The target is a HicB family protein, or possibly one domain of it. Its binding site combines helices and loops that present aromatic and aliphatic side chains, bordered by mostly acidic residues.

Target sequence: MKYKYIVYVDDNFHFQDETERYRVGEFDSCDEALTVCKEIVDEYFERLEKGKSSFKELWDGYMLYGEDPFISTSDPECKFSAWDYAKERCMEFANQERPAD

Starting binder, a helical miniprotein of 76 residues: NSLPPEERERLEKELVRSFRGHVEEVRRAMREGKSKAEIRQIEERHKAYLRAALAQDEEFARYFGERYPHIKLLLQ

In silico complex, binder last:
Amino acid sequence: MKYKYIVYVDDNFHFQDETERYRVGEFDSCDEALTVCKEIVDEYFERLEKGKSSFKELWDGYMLYGEDPFISTSDPECKFSAWDYAKERCMEFANQERPAD
Amino acid sequence: NSLPPEERERLEKELVRSFRGHVEEVRRAMREGKSKAEIRQIEERHKAYLRAALAQDEEFARYFGERYPHIKLLLQ
């Protein structure tokens, strides 16, 4: 069985409905679609310095300026939550302090 | 003072549209490698605009903040 995996992107603020949604592309595997979604979320984080911001500052910034990619597919095993992934990235960036300093 | 209902509706649509433009402006600045200070200037300009617009009507401002919590994040 062969599934299709289409990646769309919403803004995180979701005013009224999905009117500002755009389509990124169609992929032949969940792994390709997942990689694309993670790259889109990581665009917000890749220019940030680790350990310079609190979790709240990072999360609020992502909620304002980050994007919310998702995978449209009938494959029940292919799941991705941009917000769950972004929370993990916020935790990684917020708590990079040196030990015993 | 409070605005007439038609003016509240017009203002709501304008503020939402303006916020979408602000987000795209910041995203563009980030992609272009603008400094943290340059991005902060963009944010402060938009905060001032939002505050001035919302000062017209306290009841509307409360409604707007509850209806659009992400825009309220910018004002914090």
């Amino acid at each position: 069985m062969k599934y299709k995996y289409i990646v769309y992107v919403d803004d995180n603020f979701h005013f009224q409905d999905e009117t500002e949604r755009y389509r990124v592309g169609e992929f032949d595997s969940c792994d390709e679609a997942l990689t694309v979604c993670k790259e889109i979320v990581d665009e917000y984080f890749e220019r940030l310095e680790k350990g310079k911001s609190s979790f709240k500052e990072l999360w609020d910034g992502y909620m304002l300026y980050g994007e919310d990619p998702f995978i449209s597919t009938s494959d029940p095993e292919c799941k991705f939550s941009a917000w769950d992934y972004a929370k993990e990235r916020c935790m990684e960036f917020a708590n990079q302090e040196r030990p015993a300093d | 003072n409070s605005l007439p209902p038609e003016e509240r509706e017009r203002l709501e649509k304008e503020l939402v549209r303006s916020f979408r433009g602000h987000v795209e402006e910041v995203r563009r600045a980030m992609r272009e490698g603008k400094s943290k200070a340059e991005i902060r200037q963009i944010e402060e300009r938009h905060k001032a605009y939002l505050r001035a617009a919302l000062a017209q009507d306290e009841e509307f401002a409360r409604y707007f903040g509850e209806r659009y919590p992400h825009i309220k994040l910018l004002l914090q």

All structures and outcomes here are computed rather than measured, with each edit's effect inferred from how a model rates the predicted interface.

At the start, the binder's first helix lies across target Phe13, Phe15, Leu64 and Tyr65, with support from its second and fourth helices. Each trial edits the baseline, meaning the best design so far, and is compared with it.

Trial 1 combines p.Glu24Arg and p.His70Ile, and is predicted to boost binding. On the first helix, Glu24 sits near the like charge of target Asp11, whereas Arg24 forms a salt bridge with target Glu20. On the fourth, Ile70 gives up a hydrogen bond to the backbone of target Asn12 but extends the packing from target Phe13 and Met63 to Phe15 and Leu64. Better charge matching and wider hydrophobic contact may each contribute, and both edits enter the baseline.

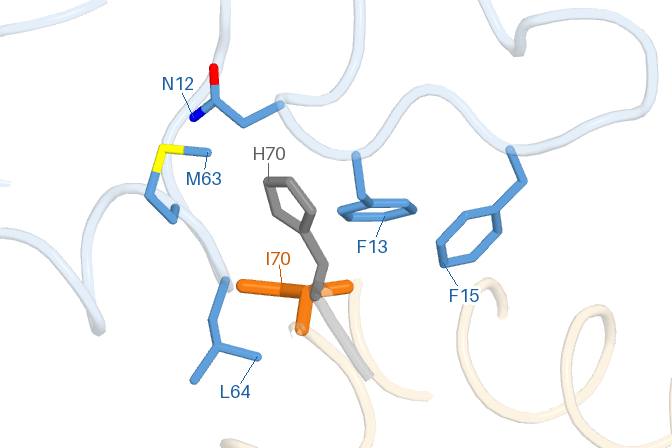
The p.His70Ile edit, with the old side chain gray, the new one orange, and target Asn12, Phe13, Phe15, Met63 and Leu64 blue. In every panel, a dashed line is a polar contact in that particular model; only those that persist from model to model count as bonds in the text.

Trial 2, with p.Arg31Val, p.Tyr68Val and p.Leu74Met, is far less likely to bind, by the model. In the baseline, binder Arg31 pairs with target Glu43, while the binder's loop residue Tyr68 rests on target Phe15 and hydrogen-bonds to Gln16. Valine can supply neither polar interaction, a plausible cost, but the model cannot place this variant reliably.

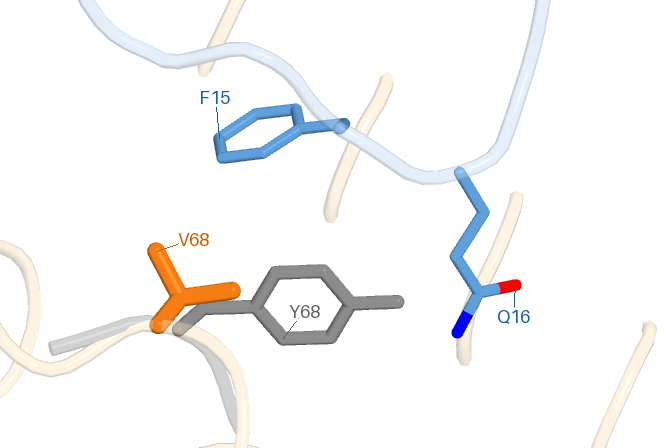
The p.Tyr68Val edit overlaid on the baseline pose, beside target Phe15 and Gln16.

Trial 3 introduces p.Glu12Ser, p.Val23Met, p.Arg27Leu and p.Leu74Ile, and the predicted effect is strongly negative. No trustworthy complex emerges, so only the old contacts offer clues. Binder Arg27 bridges to target Asp11 and hydrogen-bonds to the backbone of Tyr65 and Gly66, which a leucine side chain cannot do. Methionine may also fit poorly where binder Val23 meets target Phe13 and Tyr65.

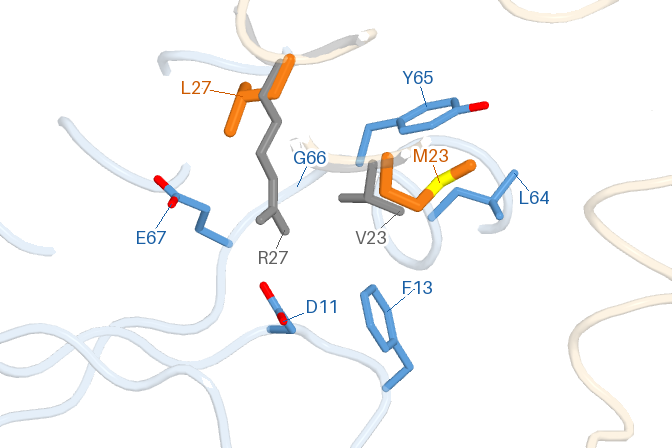
The p.Arg27Leu and p.Val23Met edits on the baseline pose, near target Asp11, Phe13, Tyr65 and Gly66.

In trial 4, p.Arg24Leu, p.Val26Ile, p.Arg31Lys and p.Leu73Glu are together predicted to diminish binding sharply. Leucine cannot keep binder Arg24's salt bridge, and binder Glu73 would bring a negative charge close to target Asp60. Either could matter, though the variant's placement is too uncertain to tell.

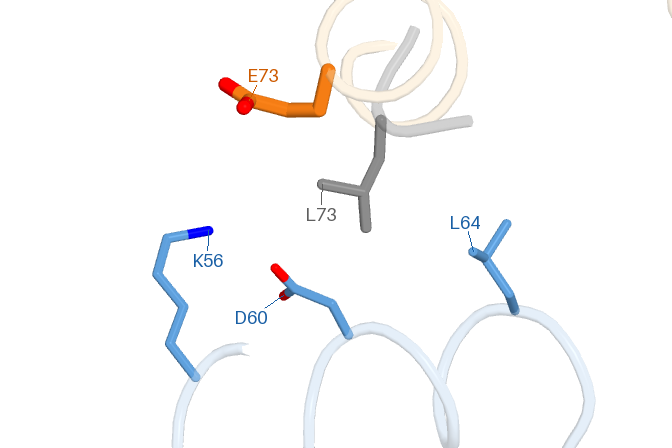
The p.Leu73Glu edit on the baseline pose, with target Lys56, Asp60 and Leu64.

Trial 5 makes p.Arg20Leu, p.Val23Ile and p.Leu73Lys, a set predicted to be harmless but no real help. Binder position 20 trades its salt bridge with target Glu20 for packing against Phe13 and Phe15, and binder Ile23 adds contact with target Leu64. Binder position 73 makes the opposite trade, from packing to a salt bridge with target Asp60. The gains and losses may cancel, and the baseline stays.

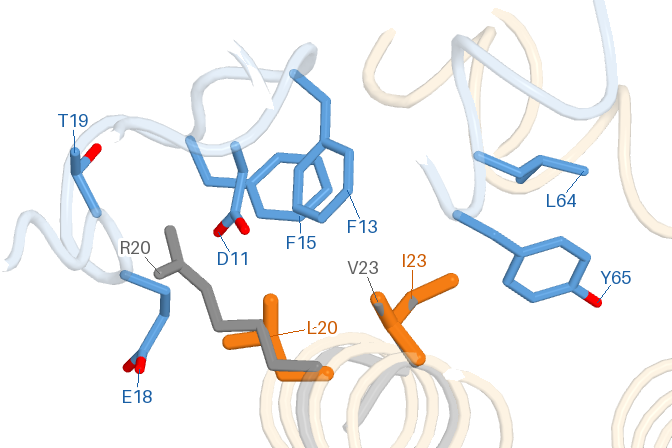
The p.Arg20Leu and p.Val23Ile edits among target Phe13, Phe15, Glu18, Leu64 and Tyr65.

With p.Glu12Tyr, p.Arg20Lys, p.Lys36Gln and p.Leu74Val, trial 6 leaves predicted binding about the same. Binder Lys20 lies against target Glu20 without arginine's salt bridge, while the other edited positions have little contact before or after. Target Phe15 loses contact with binder Ile70 but gains it with binder Phe64. None of these edits is kept.

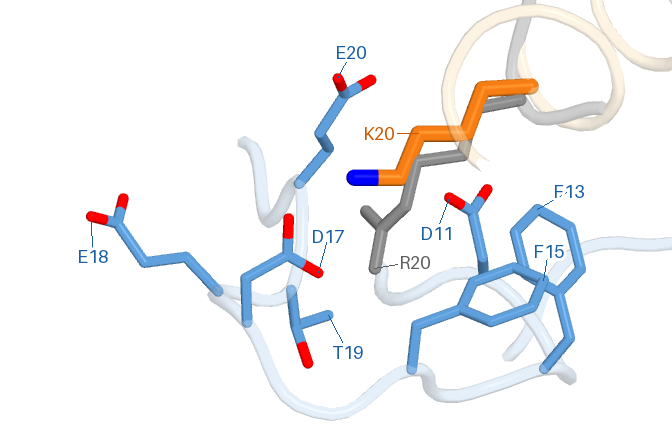
The p.Arg20Lys edit near target Asp11, Phe15, Glu18 and Glu20.

Trial 7 carries p.Arg20Lys, p.Glu43Ile and p.Gly65Leu, and is predicted to bind more tightly. This time binder Lys20 touches target Phe15 and pairs with Glu18, and binder Arg24 gains a bridge to target Asp11. On the second helix, Ile43 loses glutamate's hydrogen bond to target Tyr65 but offers that ring a nonpolar neighbour. Binder Leu65 makes no lasting contact, so any benefit is probably indirect, perhaps a steadier third helix. All three edits join the baseline.

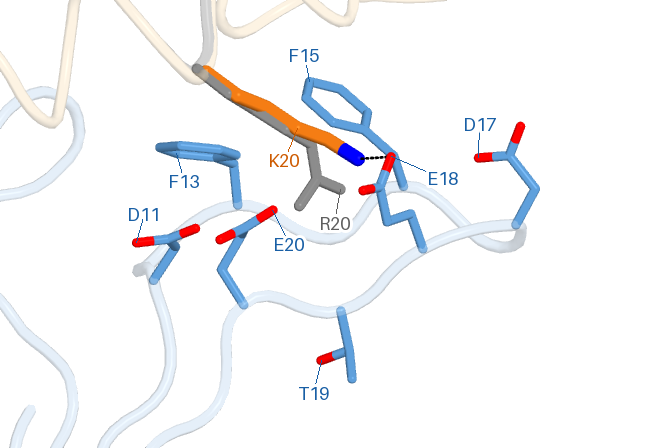
The p.Arg20Lys edit with target Phe13, Phe15, Glu18 and Glu20.

Trial 8 pairs p.Arg24Trp with p.Arg27Pro and is predicted to be very harmful. Binder Trp24 spreads over target Asp10, Asp11, Glu20, Tyr22 and Glu67, but both arginines' salt bridges vanish. Binder Pro27 only grazes the target, loses the hydrogen bonds to its backbone and may distort the first helix. Broad contact from a big ring does not appear to compensate.

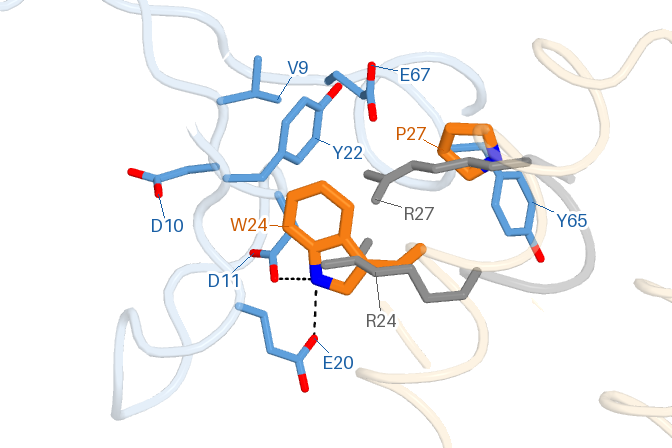
The p.Arg24Trp and p.Arg27Pro edits with target Asp11, Glu20, Tyr22, Tyr65 and Glu67.

In trial 9, p.Lys20His, p.Val23Arg and p.Glu38Ala give a design predicted to bind much more weakly. Binder Arg23 reaches the backbone of target Leu64 and Gly66, while binder Arg27 loses its links to target Gly66 and Asp11, suggesting that the arginines compete. The salt bridges from binder position 20 to target Glu18 and from binder Arg24 to target Asp11 also disappear. New contacts can come at the expense of neighbouring ones.

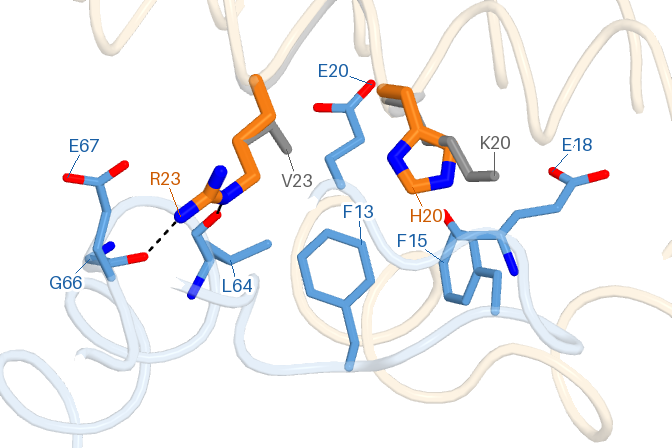
The p.Val23Arg and p.Lys20His edits near target Phe13, Glu18, Glu20, Leu64 and Gly66.

Trial 10 applies p.Lys20Arg, p.Val23Pro, p.Arg24Glu and p.Ile43Lys, with a large negative predicted effect. The model finds no convincing arrangement, but chemistry suggests several causes. Proline interrupts the first helix, binder Glu24 would face the acidic target Asp11 and Glu20, and binder Lys43 would put a charge against target Tyr65.

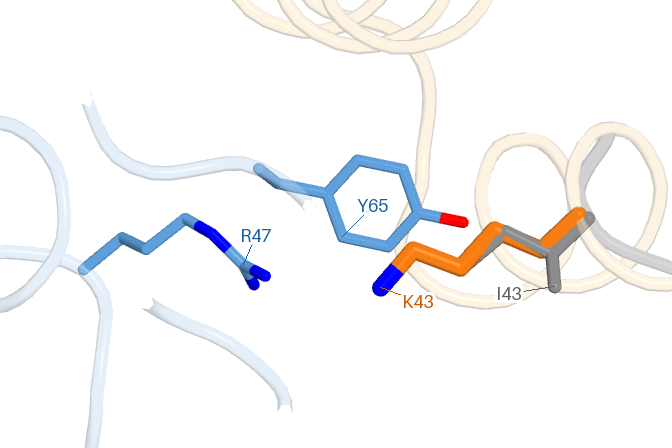
The p.Ile43Lys edit overlaid on the baseline pose, beside target Arg47 and Tyr65.

The edits of trial 11, p.Arg31Ile and p.Leu73Ala, are predicted to diminish binding. Binder Arg31's salt bridges with target Glu43 and Glu67 give way to a glancing contact with Arg47. Binder Ala73 seems too short to reach target Asp60 and Leu64 as leucine does. The two losses cannot be weighed separately.

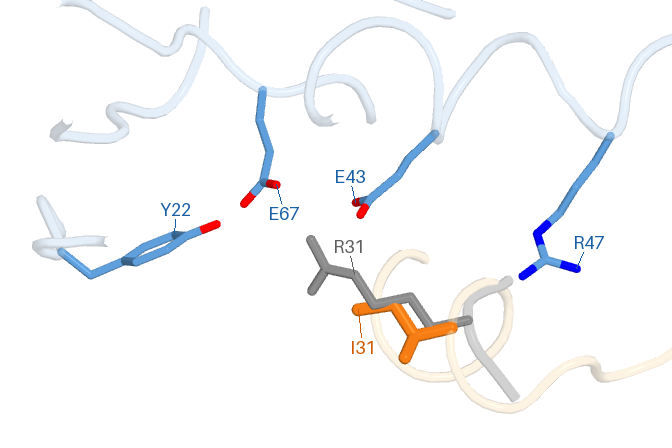
The p.Arg31Ile edit with target Tyr22, Glu43, Arg47 and Glu67.

Trial 12 introduces p.Lys20Arg, p.Met30Ile, p.Glu32Gln and p.Lys36Glu, which together are predicted to be helpful. The restored binder Arg20 now bridges to target Asp11 and Glu20 as well as Glu18, as its broad guanidinium group allows. Binder Glu36, on the second helix, pairs with target Arg47. Binder Ile30 keeps methionine's contacts with target Tyr44 and Arg47, and binder Gln32 stays off the interface. The new charge pairs are a likely explanation, and all four edits are carried forward.

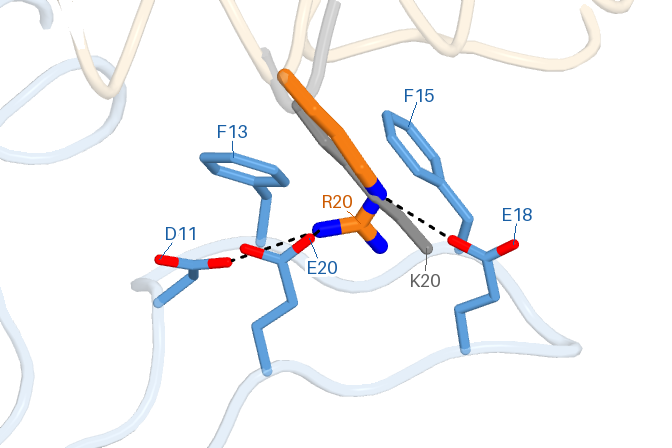
The p.Lys20Arg edit among target Asp11, Phe13, Phe15, Glu18 and Glu20.

Trial 13, with p.Arg20Phe and p.Glu36Thr, is less likely to bind, by the model. Binder Phe20 settles against target Phe13 and Phe15 but cannot pair with the nearby acids, and binder Thr36 loses the bridge to target Arg47. Aromatic packing apparently fails to repay the combined loss of charge pairs.

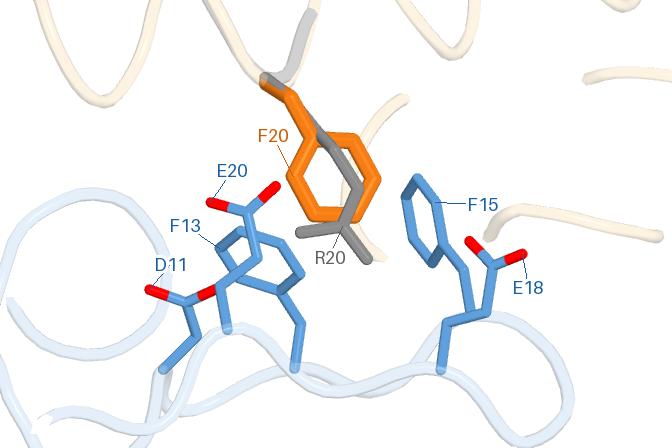
The p.Arg20Phe edit among target Asp11, Phe13, Phe15, Glu18 and Glu20.

Trial 14 makes p.Ile30Met, p.Arg62Glu and p.Ile70Leu, and the predicted effect is negative. Binder Met30 keeps the same partners and binder Glu62 has none, but binder Leu70 misses target Phe15 and Leu64, suggesting that side-chain shape matters there. Elsewhere, binder Arg20 loses its bridges to target Asp11 and Glu20, and binder Glu36 its bridge to target Arg47.

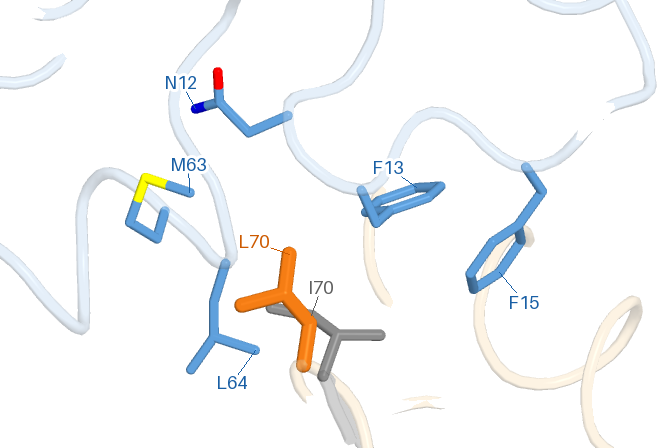
The p.Ile70Leu edit with target Asn12, Phe13, Phe15, Met63 and Leu64.

In trial 15, p.Val16Met, p.Arg20Tyr and p.Arg27Ser are predicted to diminish binding greatly. The edits remove two arginines that engage target Asp11 and its surroundings, and lengthen a side chain that rests on target Phe15. Losing that polar network is a plausible cause, although there is no dependable structure to confirm it.

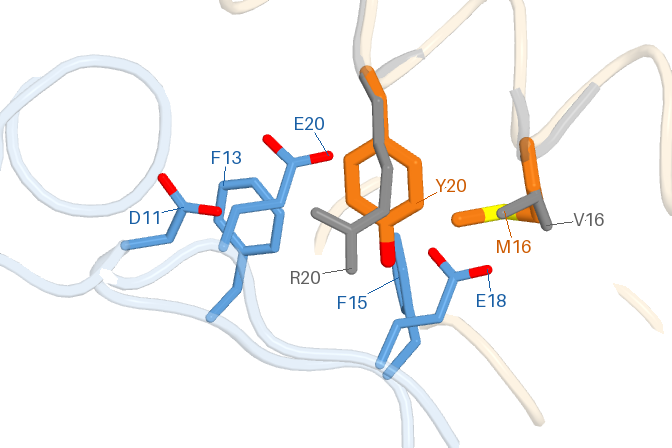
The p.Arg20Tyr and p.Val16Met edits on the baseline pose, near target Asp11, Phe15, Glu18 and Glu20.

Trial 16 combines p.Ile30Met, p.Ile43Lys, p.Arg62Glu and p.Ile70Leu, and is predicted to bind far more weakly. It differs from trial 14 only by p.Ile43Lys, so the further decline points to that edit in this background. Binder Lys43 still lies against target Tyr65, and the contacts alone do not explain the drop. The cost of partly burying a positive charge might.

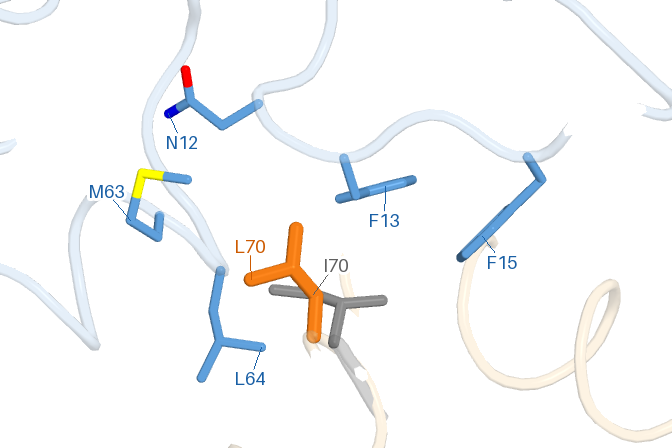
The p.Ile70Leu edit beside target Phe13, Phe15, Met63 and Leu64.

The best design overall comes from trial 12 and is predicted to bind far more tightly than the start, with a confidently modelled interface. Its net edits are p.Glu24Arg, p.Met30Ile, p.Glu32Gln, p.Lys36Glu, p.Glu43Ile, p.Gly65Leu and p.His70Ile.

Final sequence: NSLPPEERERLEKELVRSFRGHVREVRRAIRQGKSEAEIRQIIERHKAYLRAALAQDEEFARYFLERYPIIKLLLQ

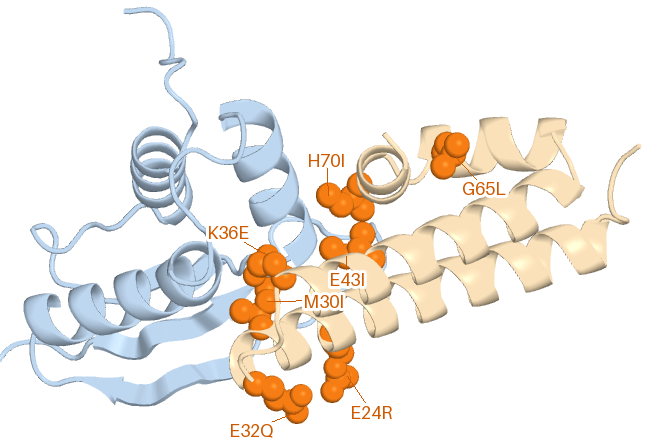
The final complex, with the target pale blue, the binder pale orange and side chains that differ from the start as orange spheres.

Against this target, the predictions favor a closely fitted nonpolar centre. Binder Val16, Phe19, Val23, Tyr68, Ile70 and Ile71 cover the patch around target Phe13 and Phe15, with isoleucine at position 70 reaching more of it than leucine. Binder His22, Val26 and Ile43 surround target Tyr65, while binder Ile30, Leu73 and Leu74 add packing on the target's helices.

Around that centre, they favor complementary charges: arginine at binder positions 20, 27 and 31 for the target's acids, with Arg27 also holding the target backbone, and glutamate at binder position 36 for target Arg47. Position 20 accepts lysine or leucine in some combinations, and binder Arg24 removes a like-charge pairing, though it is not among the final design's main contacts. The predictions argue against lysine at binder position 43 and, from combined edits only, against proline in the first helix, acids at positions 24 or 73, and replacing Arg27 or Arg31.